# Fitting a minibinder to a White bream virus methyltransferase

A valine on a short helix of the target offered a small hydrophobic knob for a binder to close around. The target was the mRNA cap 0 methyltransferase domain of White bream virus replicase polyprotein 1ab, and the binder was a helical minibinder of 89 residues. All structures and binding effects here came from computation rather than measurement.

Target sequence: THASVLSAYTASYKTTAIKSIADNAVVLDIGYGKGNDGPRYAVRPLTVTGIDTAARMLAIADQNKPENVTLVKQGFFTHITKTSNTYTHVIAFNSLHYPLASSHPDTLVQRLPTCPANILIPCHHLLEGIQTPTYSVVKDEDMWCVKVTKNEFIESSYNYDVFVKALESKYHVTIGSLLDCVEKPSTRSITPTLWTAMRNFVNNDQEMQRILSGYITFNLTPL

Starting binder: FEEELNELKRKVKEFDESGGDPKEKRKRQYKELKEEIEDLKNRIIREVRRLLRAGDDSPAMKRERKRLADMVDEAMELLNLLEWIYKSN

Modelled complex:
């Protein structure tokens, strides 16, 4: 139940974000992964470059790669240094917390293309309760929790305040979380009645509220 | 495509209602449904891409592309629902 609600709220944000991309945009998708977002790109007149460092994930994505998507096995910093593309929109779903953990936020933000962006990042200390710089997030049958090692730079720990300040120097920044999603995902399998029930569940379940609040959205437009 | 999507929704509902079946039977049912939904999704995407390549910007064609794109979203969410049902039982 928690996993299905998280999936629905994530789909709400992803659908809204991808729908906001201008037609004919040249899109950089950072952390393309297995290509779960591919169908949302495939139905739009977009040119998409999906990057990821995980060869196994990209191999899966390549099996059903949309015609308008090009896959590149590169991390963000390598890609942005080598590419000749001029991107007009950036998508980063559940991906930027990795380079943020291994580099200074100013460096990452300076290299982001100066264009609109939609970024979704888990803030894992909120997902396990009290705000601590180290905690365990474990995989559960009904809920996806990332196991975070207690090394100071590993996985889901990044300096939120420094990242926000860096973003604000370059963009108009709108910050929210998955808890802020109110639009029903554009799918008939989640009926208006089911969506209402999910929202009522969230309104009455503090654990689900904590989970959704831990997935931070950054919606950027250039200054 | 709409008829096929409705049929798959019905099959997923039946899968949900049959939660007492043996573990191996449920695993096979899950895999078969997943493959059917993925196949439909890919066929709809192929049609949307064909329409985009044709370049017809008439209002009727724009409505048809949107209708098909919405069906792709429906298929994706049906896959999420199917996975949830399987892992909850």
């Amino acid at each position: 139940t928690h996993a299905s609600v998280l999936s629905a709220y994530t789909a709400s944000y992803k659908t809204t974000a991808i729908k906001s991309i201008a037609d004919n945009a040249v899109v950089l998708d950072i952390g393309y992964g297995k290509g779960n977002d591919g169908p949302r790109y495939a139905v739009r007149p977009l040119t998409v470059t999906g990057i990821d460092t995980a060869a196994r994930m990209l191999a899966i994505a390549d099996q059903n790669k949309p015609e308008n998507v090009t896959l590149v096995k590169q991390g963000f910093f390598t890609h942005i240094t080598k590419t000749s593309n001029t991107y007009t929109h950036v998508i980063a779903f559940n991906s930027l917390h990795y380079p943020l953990a291994s580099s200074h936020p100013d460096t990452l933000v300076q290299r982001l293309p100066t264009c609109p962006a939609n970024i979704l990042i888990p803030c894992h200390h909120l997902l396990e309760g009290i705000q601590t710089p180290t905690y365990s997030v474990v995989k559960d049958e009904d809920m996806w929790c990332v196991k975070v090692t207690k090394n100071e730079f590993i996985e889901s720990s990044y300096n939120y305040d420094v990242f926000v300040k860096a973003l604000e120097s370059k963009y108009h920044v709108t910050i929210g979380s998955l808890l802020d999603c109110v639009e029903k995902p554009s799918t008939r399998s989640i009926t208006p009645t089911l969506w209402t029930a999910m929202r009522n569940f969230v309104n009455n379940d503090q654990e689900m509220q904590r989970i959704l609040s831990g997935y931070i959205t950054f919606n950027l437009t250039p200054l | 495509f709409e008829e096929e999507l409705n049929e798959l929704k019905r099959k997923v509902k039946e899968f949900d209602e049959s939660g007492g079946d043996p573990k191996e039977k449920r695993k096979r049912q899950y895999k078969e449904l997943k493959e059917e939904i993925e196949d439909l999704k890919n066929r709809i995407i192929r049609e949307v891409r064909r329409l985009l390549r044709a370049g017809d910007d008439s209002p009727a064609m724009k409505r048809e592309r949107k209708r098909l794109a919405d069906m792709v979203d429906e298929a994706m969410e049906l896959l999420n629902l199917l996975e949830w049902i399987y892992k909850s039982n």

That valine, Val43, sat against Val48 on the binder's second helix and Ala69 and Val72 on its third. Nearby, binder Arg49 and Arg53 formed salt bridges with target Glu67. Each round edited the best design so far, called the incumbent, and was judged against it.

## The target's amino terminus and the third helix

Round 1 combined Lys41Arg and Lys87Glu. Binder Lys41, on the second helix, had rested on target Pro39, while Lys87, near the end of the third, had no steady partner. Applied to the incumbent, the pair strongly favored predicted binding, and both edits were carried forward.

Arg41 still lay on Pro39, and Glu87 hydrogen-bonded to target Thr1 and Ser4. The pose shifted, bringing binder Asn80 onto target Ala8 and binder Trp84 onto target Ala197. An acid plausibly suited the positive amino terminus of the target chain better than lysine did, though neither edit was tested alone.

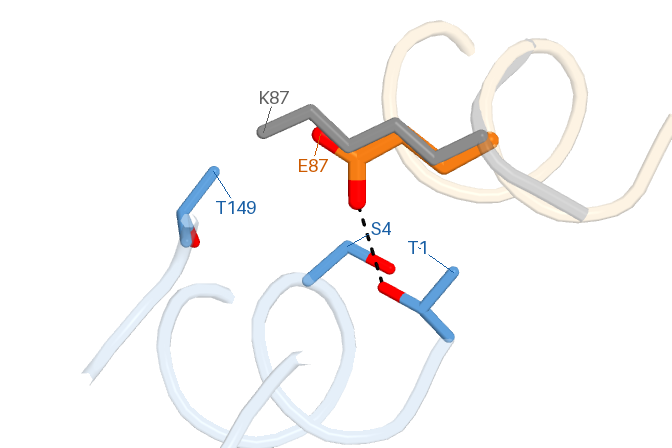
Lys87Glu near target Thr1 and Ser4, with the old binder laid onto the new pose, the old side chain gray, the new one orange and target residues blue. These views use one predicted model apiece and draw its polar contacts as dashes; the text goes by what most predictions agree on, which may be fewer bonds.

Round 2 made Arg67Pro, Glu74Ser and Glu87Tyr along the third helix. Binder Arg67 had no lasting contact, Glu74 had touched target Ile190, and Glu87 had held target Thr1 and Ser4. The variant behaved, in the model, as a binder equivalent to the incumbent, which stayed. Pro67 and Ser74 made no steady contact and Tyr87 only grazed Thr1, suggesting that the glutamate's hydrogen bonds were dispensable or offset elsewhere.

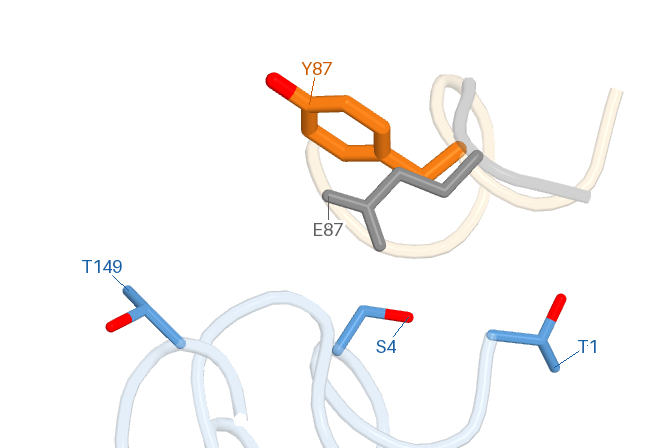
Glu87Tyr beside target Thr1, Ser4 and Thr149.

Round 3 brought Arg49Leu, Met76Gln and Glu87Asn. Besides its salt bridge, binder Arg49 had hydrogen-bonded to the target backbone at Ala42 and Arg44. Met76 had covered target Pro39 and Arg40, and Glu87 had bound the terminus. These edits were expected to weaken the complex severely and were dropped. No reliable pose emerged, so the cause was uncertain, although leucine cannot supply arginine's polar bonds and glutamine is less hydrophobic than methionine.

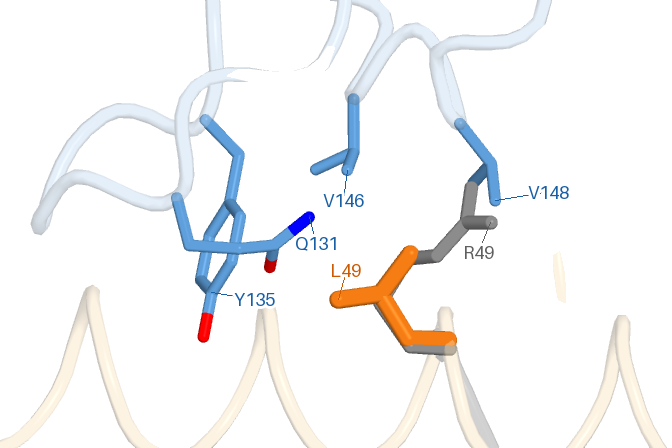
Arg49Leu, with the old binder overlaid on the new pose, and target Gln131, Tyr135 and Val146.

Round 4 tried Glu83Ala and Glu87Lys, replacing binder acids that had both touched target Ser4. Binding probably dropped, per the model, and the incumbent stayed. Ala83 had no steady partner, and Lys87 merely brushed target Thr1. Making this end of the helix more positive may have suited the terminus poorly.

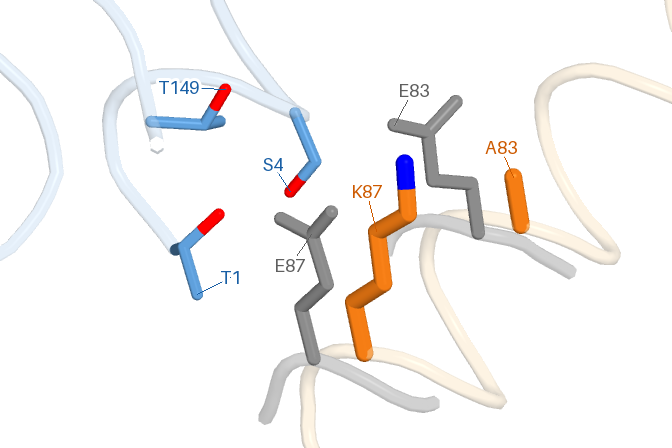
Glu87Lys and Glu83Ala near target Thr1 and Ser4.

Round 5 paired Ser18Gly, at a first-helix position with no steady contact, with Glu87Lys, at the terminal hydrogen bonds. As a result of these edits, much predicted affinity was lost, and neither was kept. Gly18 stayed out of contact, Lys87 scarcely reached target Ser4, and the binder shifted, taking its Met76 off target Pro39. Lysine was again a suspect, but glycine can also destabilize a helix.

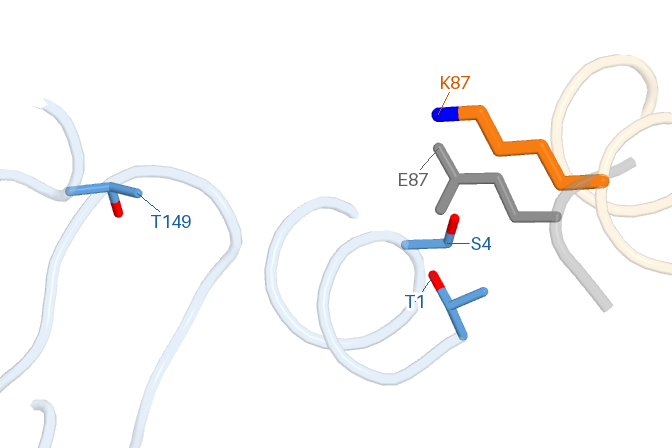
Glu87Lys with target Thr1, Ser4 and Thr149.

## The second helix along target Val43 and Glu67

Round 6 introduced Val48Trp and Glu74Leu, where the old side chains had leaned on target Val43 and Ile190, respectively. Grafting them onto the incumbent greatly loosened its modelled grip, and they were discarded. Trp48 reached target Val43 and Arg44, and Leu74 met target Ser189, but binder Arg49 lost packing against target Ala42 and Glu67. The large ring may have crowded the neighboring arginine.

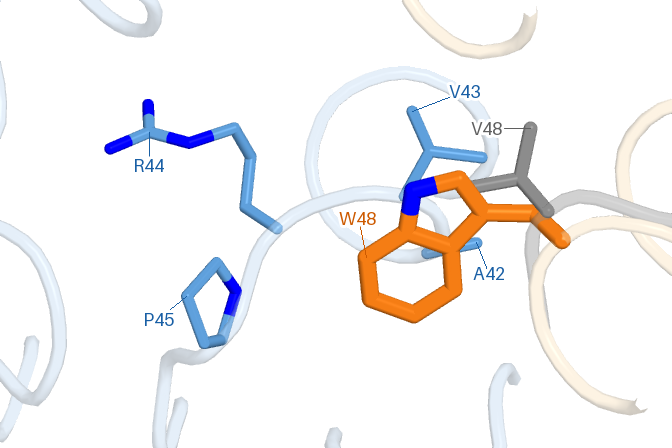
Val48Trp beside target Ala42, Val43, Arg44 and Pro45.

Round 7 joined Arg53Lys, at a salt bridge to target Glu67, with Glu87Lys, at the bonds to target Thr1 and Ser4. Applied to the incumbent, they heavily disfavored computed binding and were set aside. Lys53 kept its bridge, but Lys87 hardly touched Ser4, and in the shifted pose binder Arg49 let go of Glu67. Lys87 was the common thread with rounds 4 and 5, making it the likelier cause.

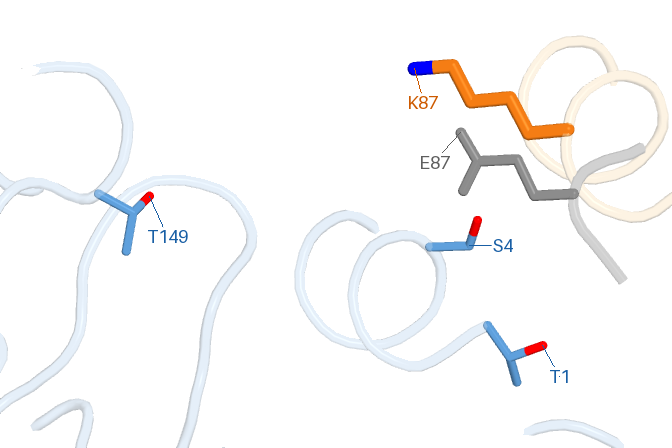
Glu87Lys shown with target Thr1 and Ser4.

## The target loop around Thr191

Round 8 made Lys13Glu on the first helix and Glu77Ala on the third. Binder Lys13 had lacked a steady partner, and Glu77 had only skimmed target Thr191. The variant behaved as an improved binder in the prediction and became the incumbent.

Glu13 lightly touched target Leu194, and Ala77 grazed target Pro185 and Trp195. Such faint contacts did not explain the gain. One possibility was that alanine avoided the cost of stripping water from a poorly paired charge.

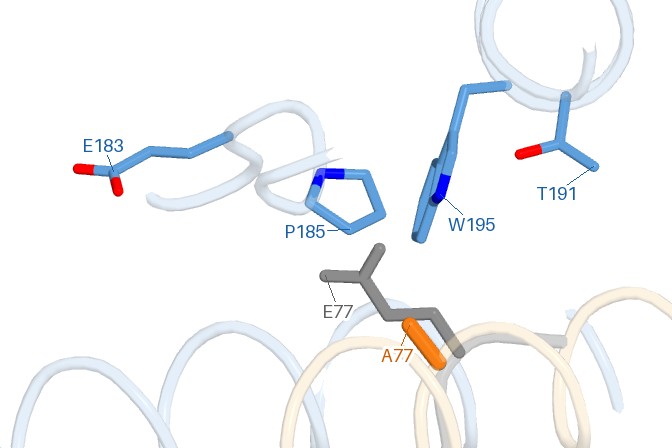
Glu77Ala among target Glu183, Pro185, Thr191 and Trp195.

Round 9 tested Glu13Ile and Glu74Thr, whose glutamates had just reached target Leu194 and Thr187, respectively. The edits were expected to leave the complex about as strong, and were not adopted. Ile13 settled against target Thr191 and Leu194, and Thr74 hydrogen-bonded to target Ser189. However, binder Asp16 left Leu194 and binder Leu81 left target Trp195, so gains and losses may have cancelled.

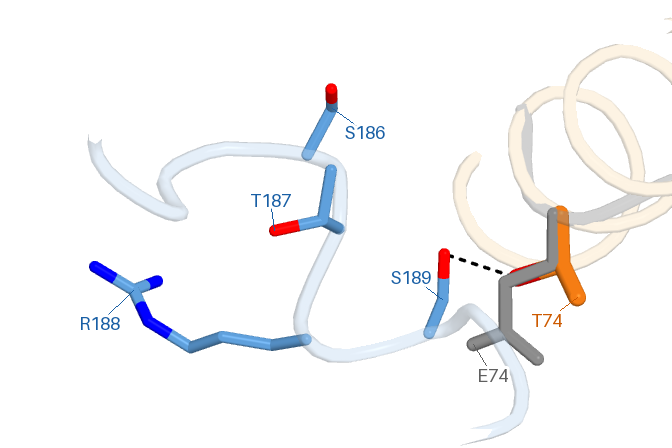
Glu74Thr beside target Ser186, Thr187, Arg188 and Ser189.

## Target Pro39, Arg40 and their surroundings

Round 10 tried Ile45Val, Lys66Arg and Asp73Tyr. On the binder's second helix, Ile45 had rested on target Pro39. On its third, Lys66 had no steady contact, while Asp73 had touched target Thr15 and paired with target Lys19. Binding rose slightly, per the model, and all three edits entered the incumbent.

Val45 touched target Pro39 and Val43, and Arg66 brushed target Asp23. Tyr73 lay across target Thr15, Lys19, Arg40 and Val43 and hydrogen-bonded to the Arg40 backbone. A broad ring with a polar tip plausibly repaid the lost salt bridge, though its share of the gain was not isolated.

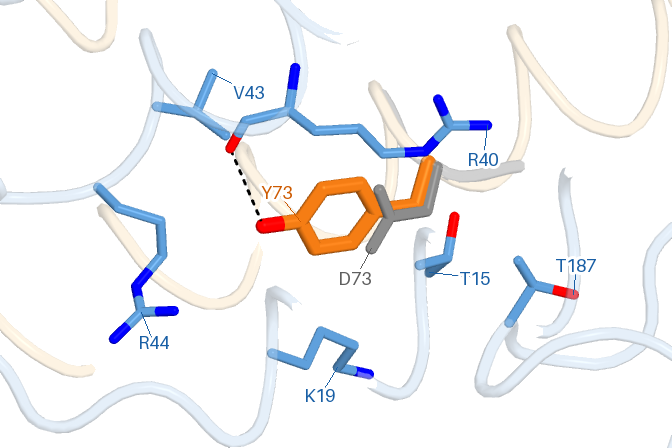
Asp73Tyr among target Thr15, Lys19, Arg40 and Val43.

Round 11 combined Val48Trp, Arg53Asn and Arg66Tyr. The old residues had, in turn, pressed on target Val43, bridged to target Glu67 and grazed target Asp23. As a result of the edits, a great deal of computed affinity was lost, and the incumbent stood. The binder could not be placed with confidence. Crowding at Val43 and removal of a paired charge were both plausible causes.

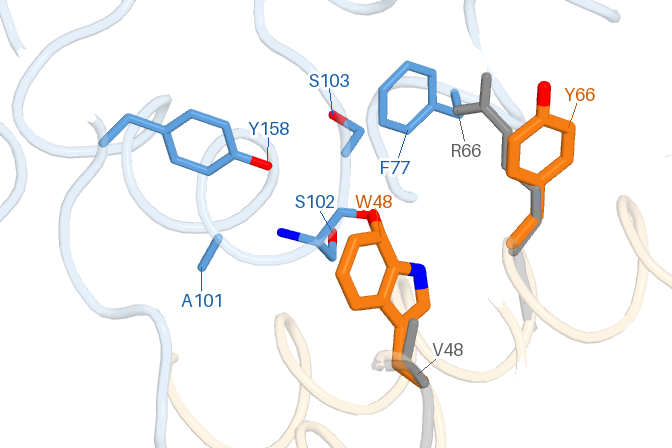
Val48Trp and Arg66Tyr, with the old binder overlaid on the new pose, and target Phe77, Ser102 and Tyr158.

Round 12 made Glu13Thr and Met76Tyr. In this incumbent, binder Glu13 had lain against target Thr191, and Met76 against target Pro39 and Arg40. Grafting the pair on loosened the predicted grip, so neither was retained. Thr13 made only glancing contact, whereas Tyr76 kept the packing and added hydrogen bonds to the target backbone at Asn36 and Arg40. These contacts did not explain the decline; perhaps flexible methionine fitted more easily than a rigid ring.

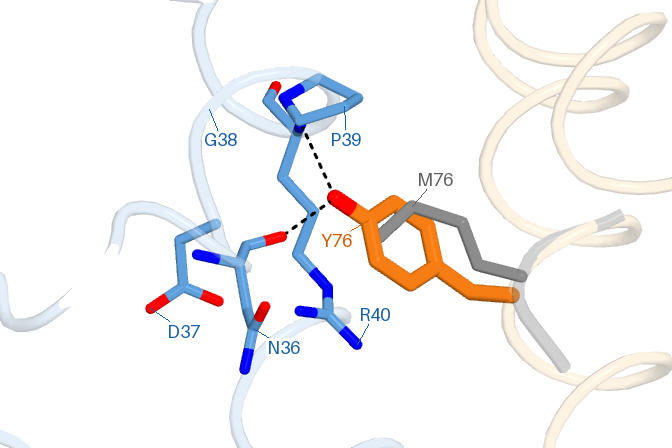
Met76Tyr near target Asn36, Pro39 and Arg40.

Round 13 paired Glu13Thr with Arg53Lys, at the contacts with target Thr191 and Glu67. Applied to the incumbent, they were predicted to be binding-neutral and were not carried forward. Thr13 skimmed target Leu194, and Lys53 preserved its salt bridge, although binder Arg49 lost its own. Both edits seemed tolerable, which pointed toward Met76Tyr in round 12 and Glu87Lys in round 7 as the costly ones.

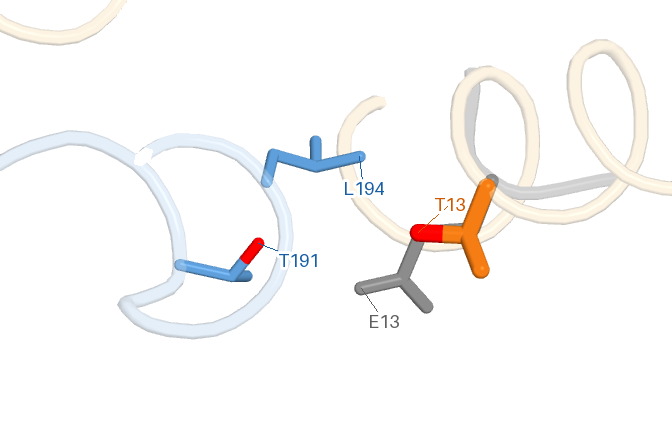
Glu13Thr beside target Thr191 and Leu194.

Round 14 introduced Glu13Ser and Arg49Ile. Binder Glu13 had touched target Thr191, while Arg49 had engaged the target's Ala42 backbone, Glu67 and Asn68. The variant behaved as a severely compromised binder in the model and was rejected. It had no dependable pose, as in round 3, when Arg49 was also replaced. Since round 13 had tolerated losing that salt bridge, arginine's reach and backbone bonding may have mattered more than its charge pairing.

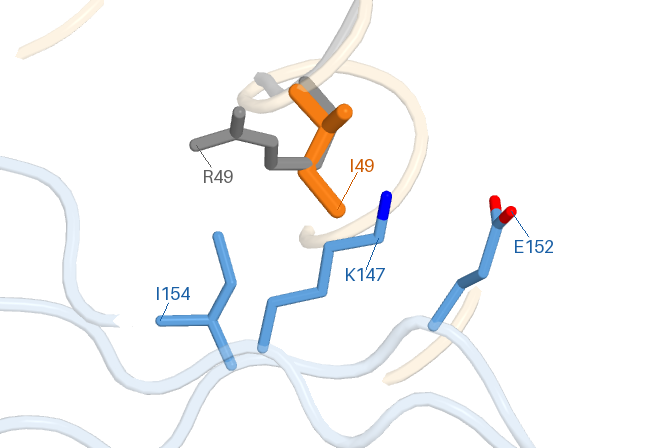
Arg49Ile, with the old binder overlaid on the new pose, and target Lys147, Glu152 and Ile154.

## The face of the third helix and its neighbors

Round 15 made Asn80His and Trp84Phe. Binder Asn80 had rested on target Ala8, and Trp84 on target Ser4, Val5, Ala197 and Met198. The pair was expected to leave the strength of the complex essentially unchanged, and the incumbent remained. His80 spread over target Ser7, Ala8 and Ala11, while Phe84 met target Thr1, Val5, Met198 and Phe201. This largely nonpolar patch apparently accepted either aromatic side chain at binder position 84.

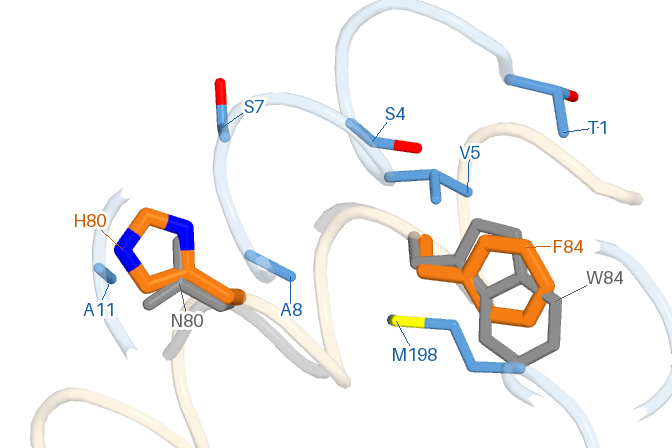
Trp84Phe and Asn80His with target Val5, Ser7, Ala8, Ala11 and Met198.

Round 16 tried Glu74Trp and Met76Tyr. Binder Glu74 had by then formed a salt bridge with target Arg188, and Met76 had covered target Pro39 and Arg40. Binding dropped sharply, per the model, and the edits were discarded. No trustworthy pose remained to inspect. Trading a paired acid for a bulky ring may have compounded the suspected cost of Tyr76.

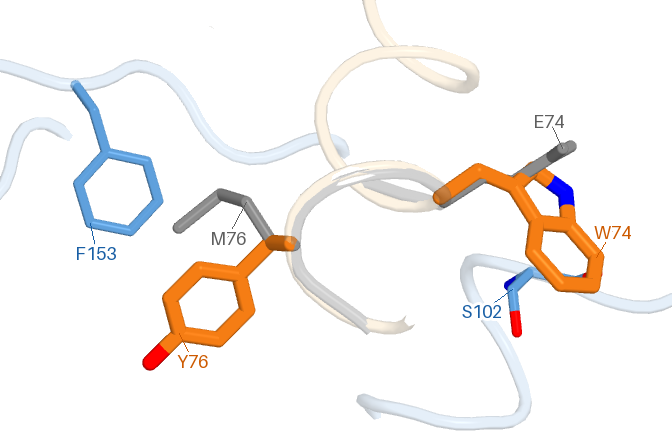
Glu74Trp and Met76Tyr, with the old binder overlaid on the new pose, and target Ser102 and Phe153.

Round 17 brought Val48Tyr, Leu78Tyr and Asn80Tyr to positions that had touched target Val43, Ile190 and Ala8, respectively. As a result, a little predicted affinity was lost, and the incumbent held. Tyr48 hydrogen-bonded to the target's Val43 backbone, Tyr78 bonded to target Thr191, and Tyr80 covered target Ser7, Ala8 and Ala11. Yet binder Arg49 lost its packing on target Ala42, and binder Leu81 left target Trp195. The larger rings seemed to gain contacts at their neighbors' expense.

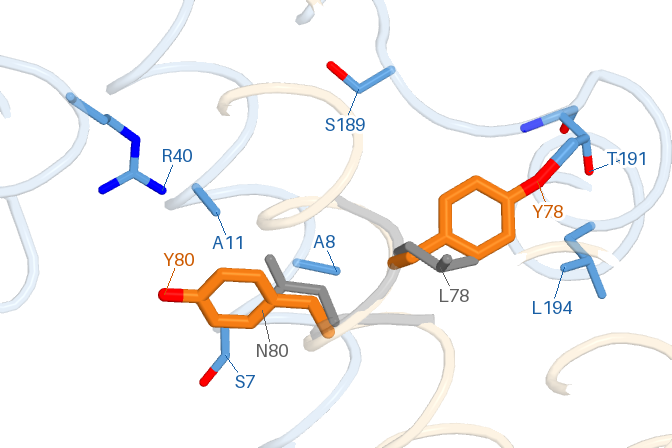
Leu78Tyr and Asn80Tyr with target Ser7, Ala8, Ala11, Thr191 and Leu194.

Round 18 combined Lys9Trp, Arg41Trp and Asn80Leu, one on each binder helix. Lys9 had lain along target Ile190 and Thr191, Arg41 on target Pro39, and Asn80 on target Ala8. Grafting these edits onto the incumbent loosened its computed grip drastically, and none was kept. The pose was too uncertain to assign blame, although the tryptophans may have been too large to fit.

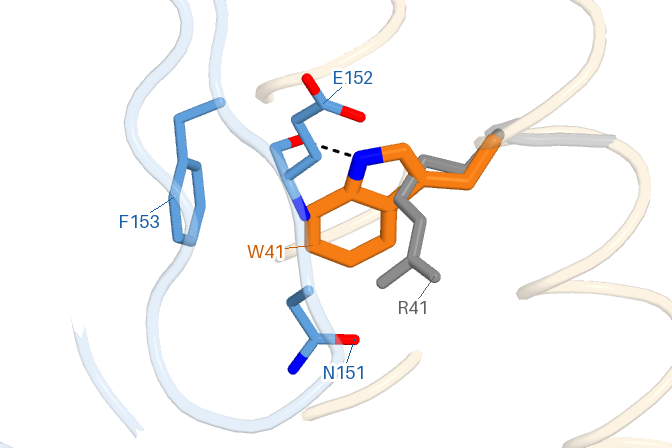
Arg41Trp, with the old binder overlaid on the new pose, and target Asn151, Glu152 and Phe153.

Round 19 made Lys9Ala and Tyr73Gln. Binder Lys9 had contacted target Ile190 and Thr191, and Tyr73 had spanned target Thr15, Lys19, Arg40 and Val43. Applied to the incumbent, the pair strongly disfavored predicted binding and was dropped. The model found no convincing placement. Both edits likely removed useful packing surface, but their effects could not be separated.

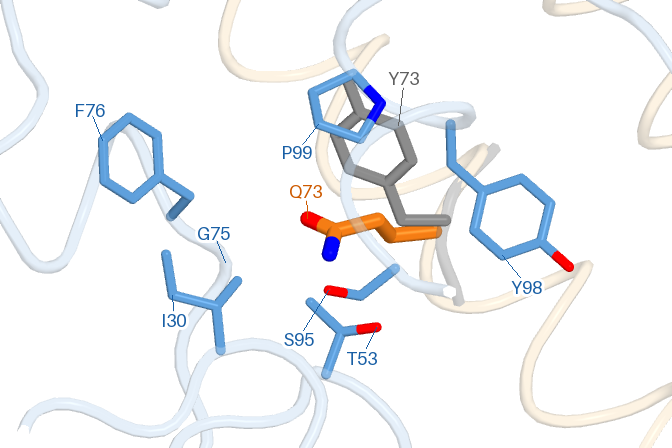
Tyr73Gln, with the old binder overlaid on the new pose, and target Phe76, Tyr98 and Pro99.

## The whole interface

The best design was the incumbent from round 10, predicted to bind far better than the start. It carried Lys13Glu, Lys41Arg, Ile45Val, Lys66Arg, Asp73Tyr, Glu77Ala and Lys87Glu.

Final binder: FEEELNELKRKVEEFDESGGDPKEKRKRQYKELKEEIEDLRNRIVREVRRLLRAGDDSPAMKRERRRLADMVYEAMALLNLLEWIYESN

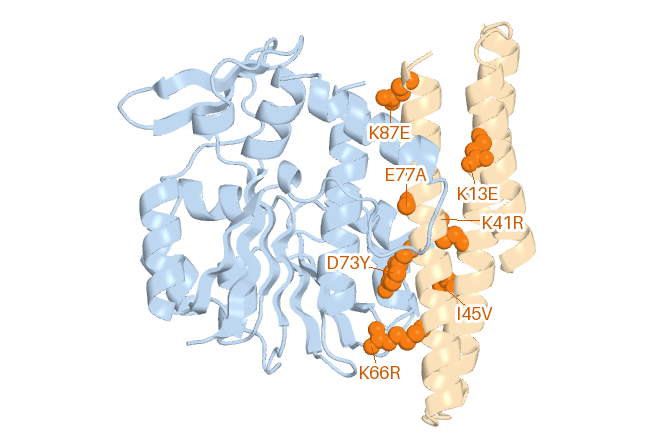
The final complex, with the target pale blue, the binder pale orange and side chains that differ from the start as orange spheres.

Because edits always came in groups, the preferences at single positions remained inferences. The predictions favored compact hydrophobic residues at binder positions 45, 48, 69 and 72 around target Val43, with flexible Met76 over target Pro39 and Arg40 and the broad ring of Tyr73 alongside. They favored arginine at binder position 49, reaching the target backbone, and arginine or lysine at 53, facing target Glu67.

Toward the target's amino terminus, the favored designs had an aromatic residue at binder position 84 and glutamate at 87, where tyrosine was also tolerated. Along the target's Thr191 loop, they kept binder Lys9 and a small Ala77, while binder positions 13 and 74 accepted several side chains.

The predictions argued against lysine at binder position 87, aliphatic replacements for Arg49, large rings at 48 or 76, and bulky hydrophobic residues at 74. Above all, they favored side chains that fitted without displacing the contacts around them.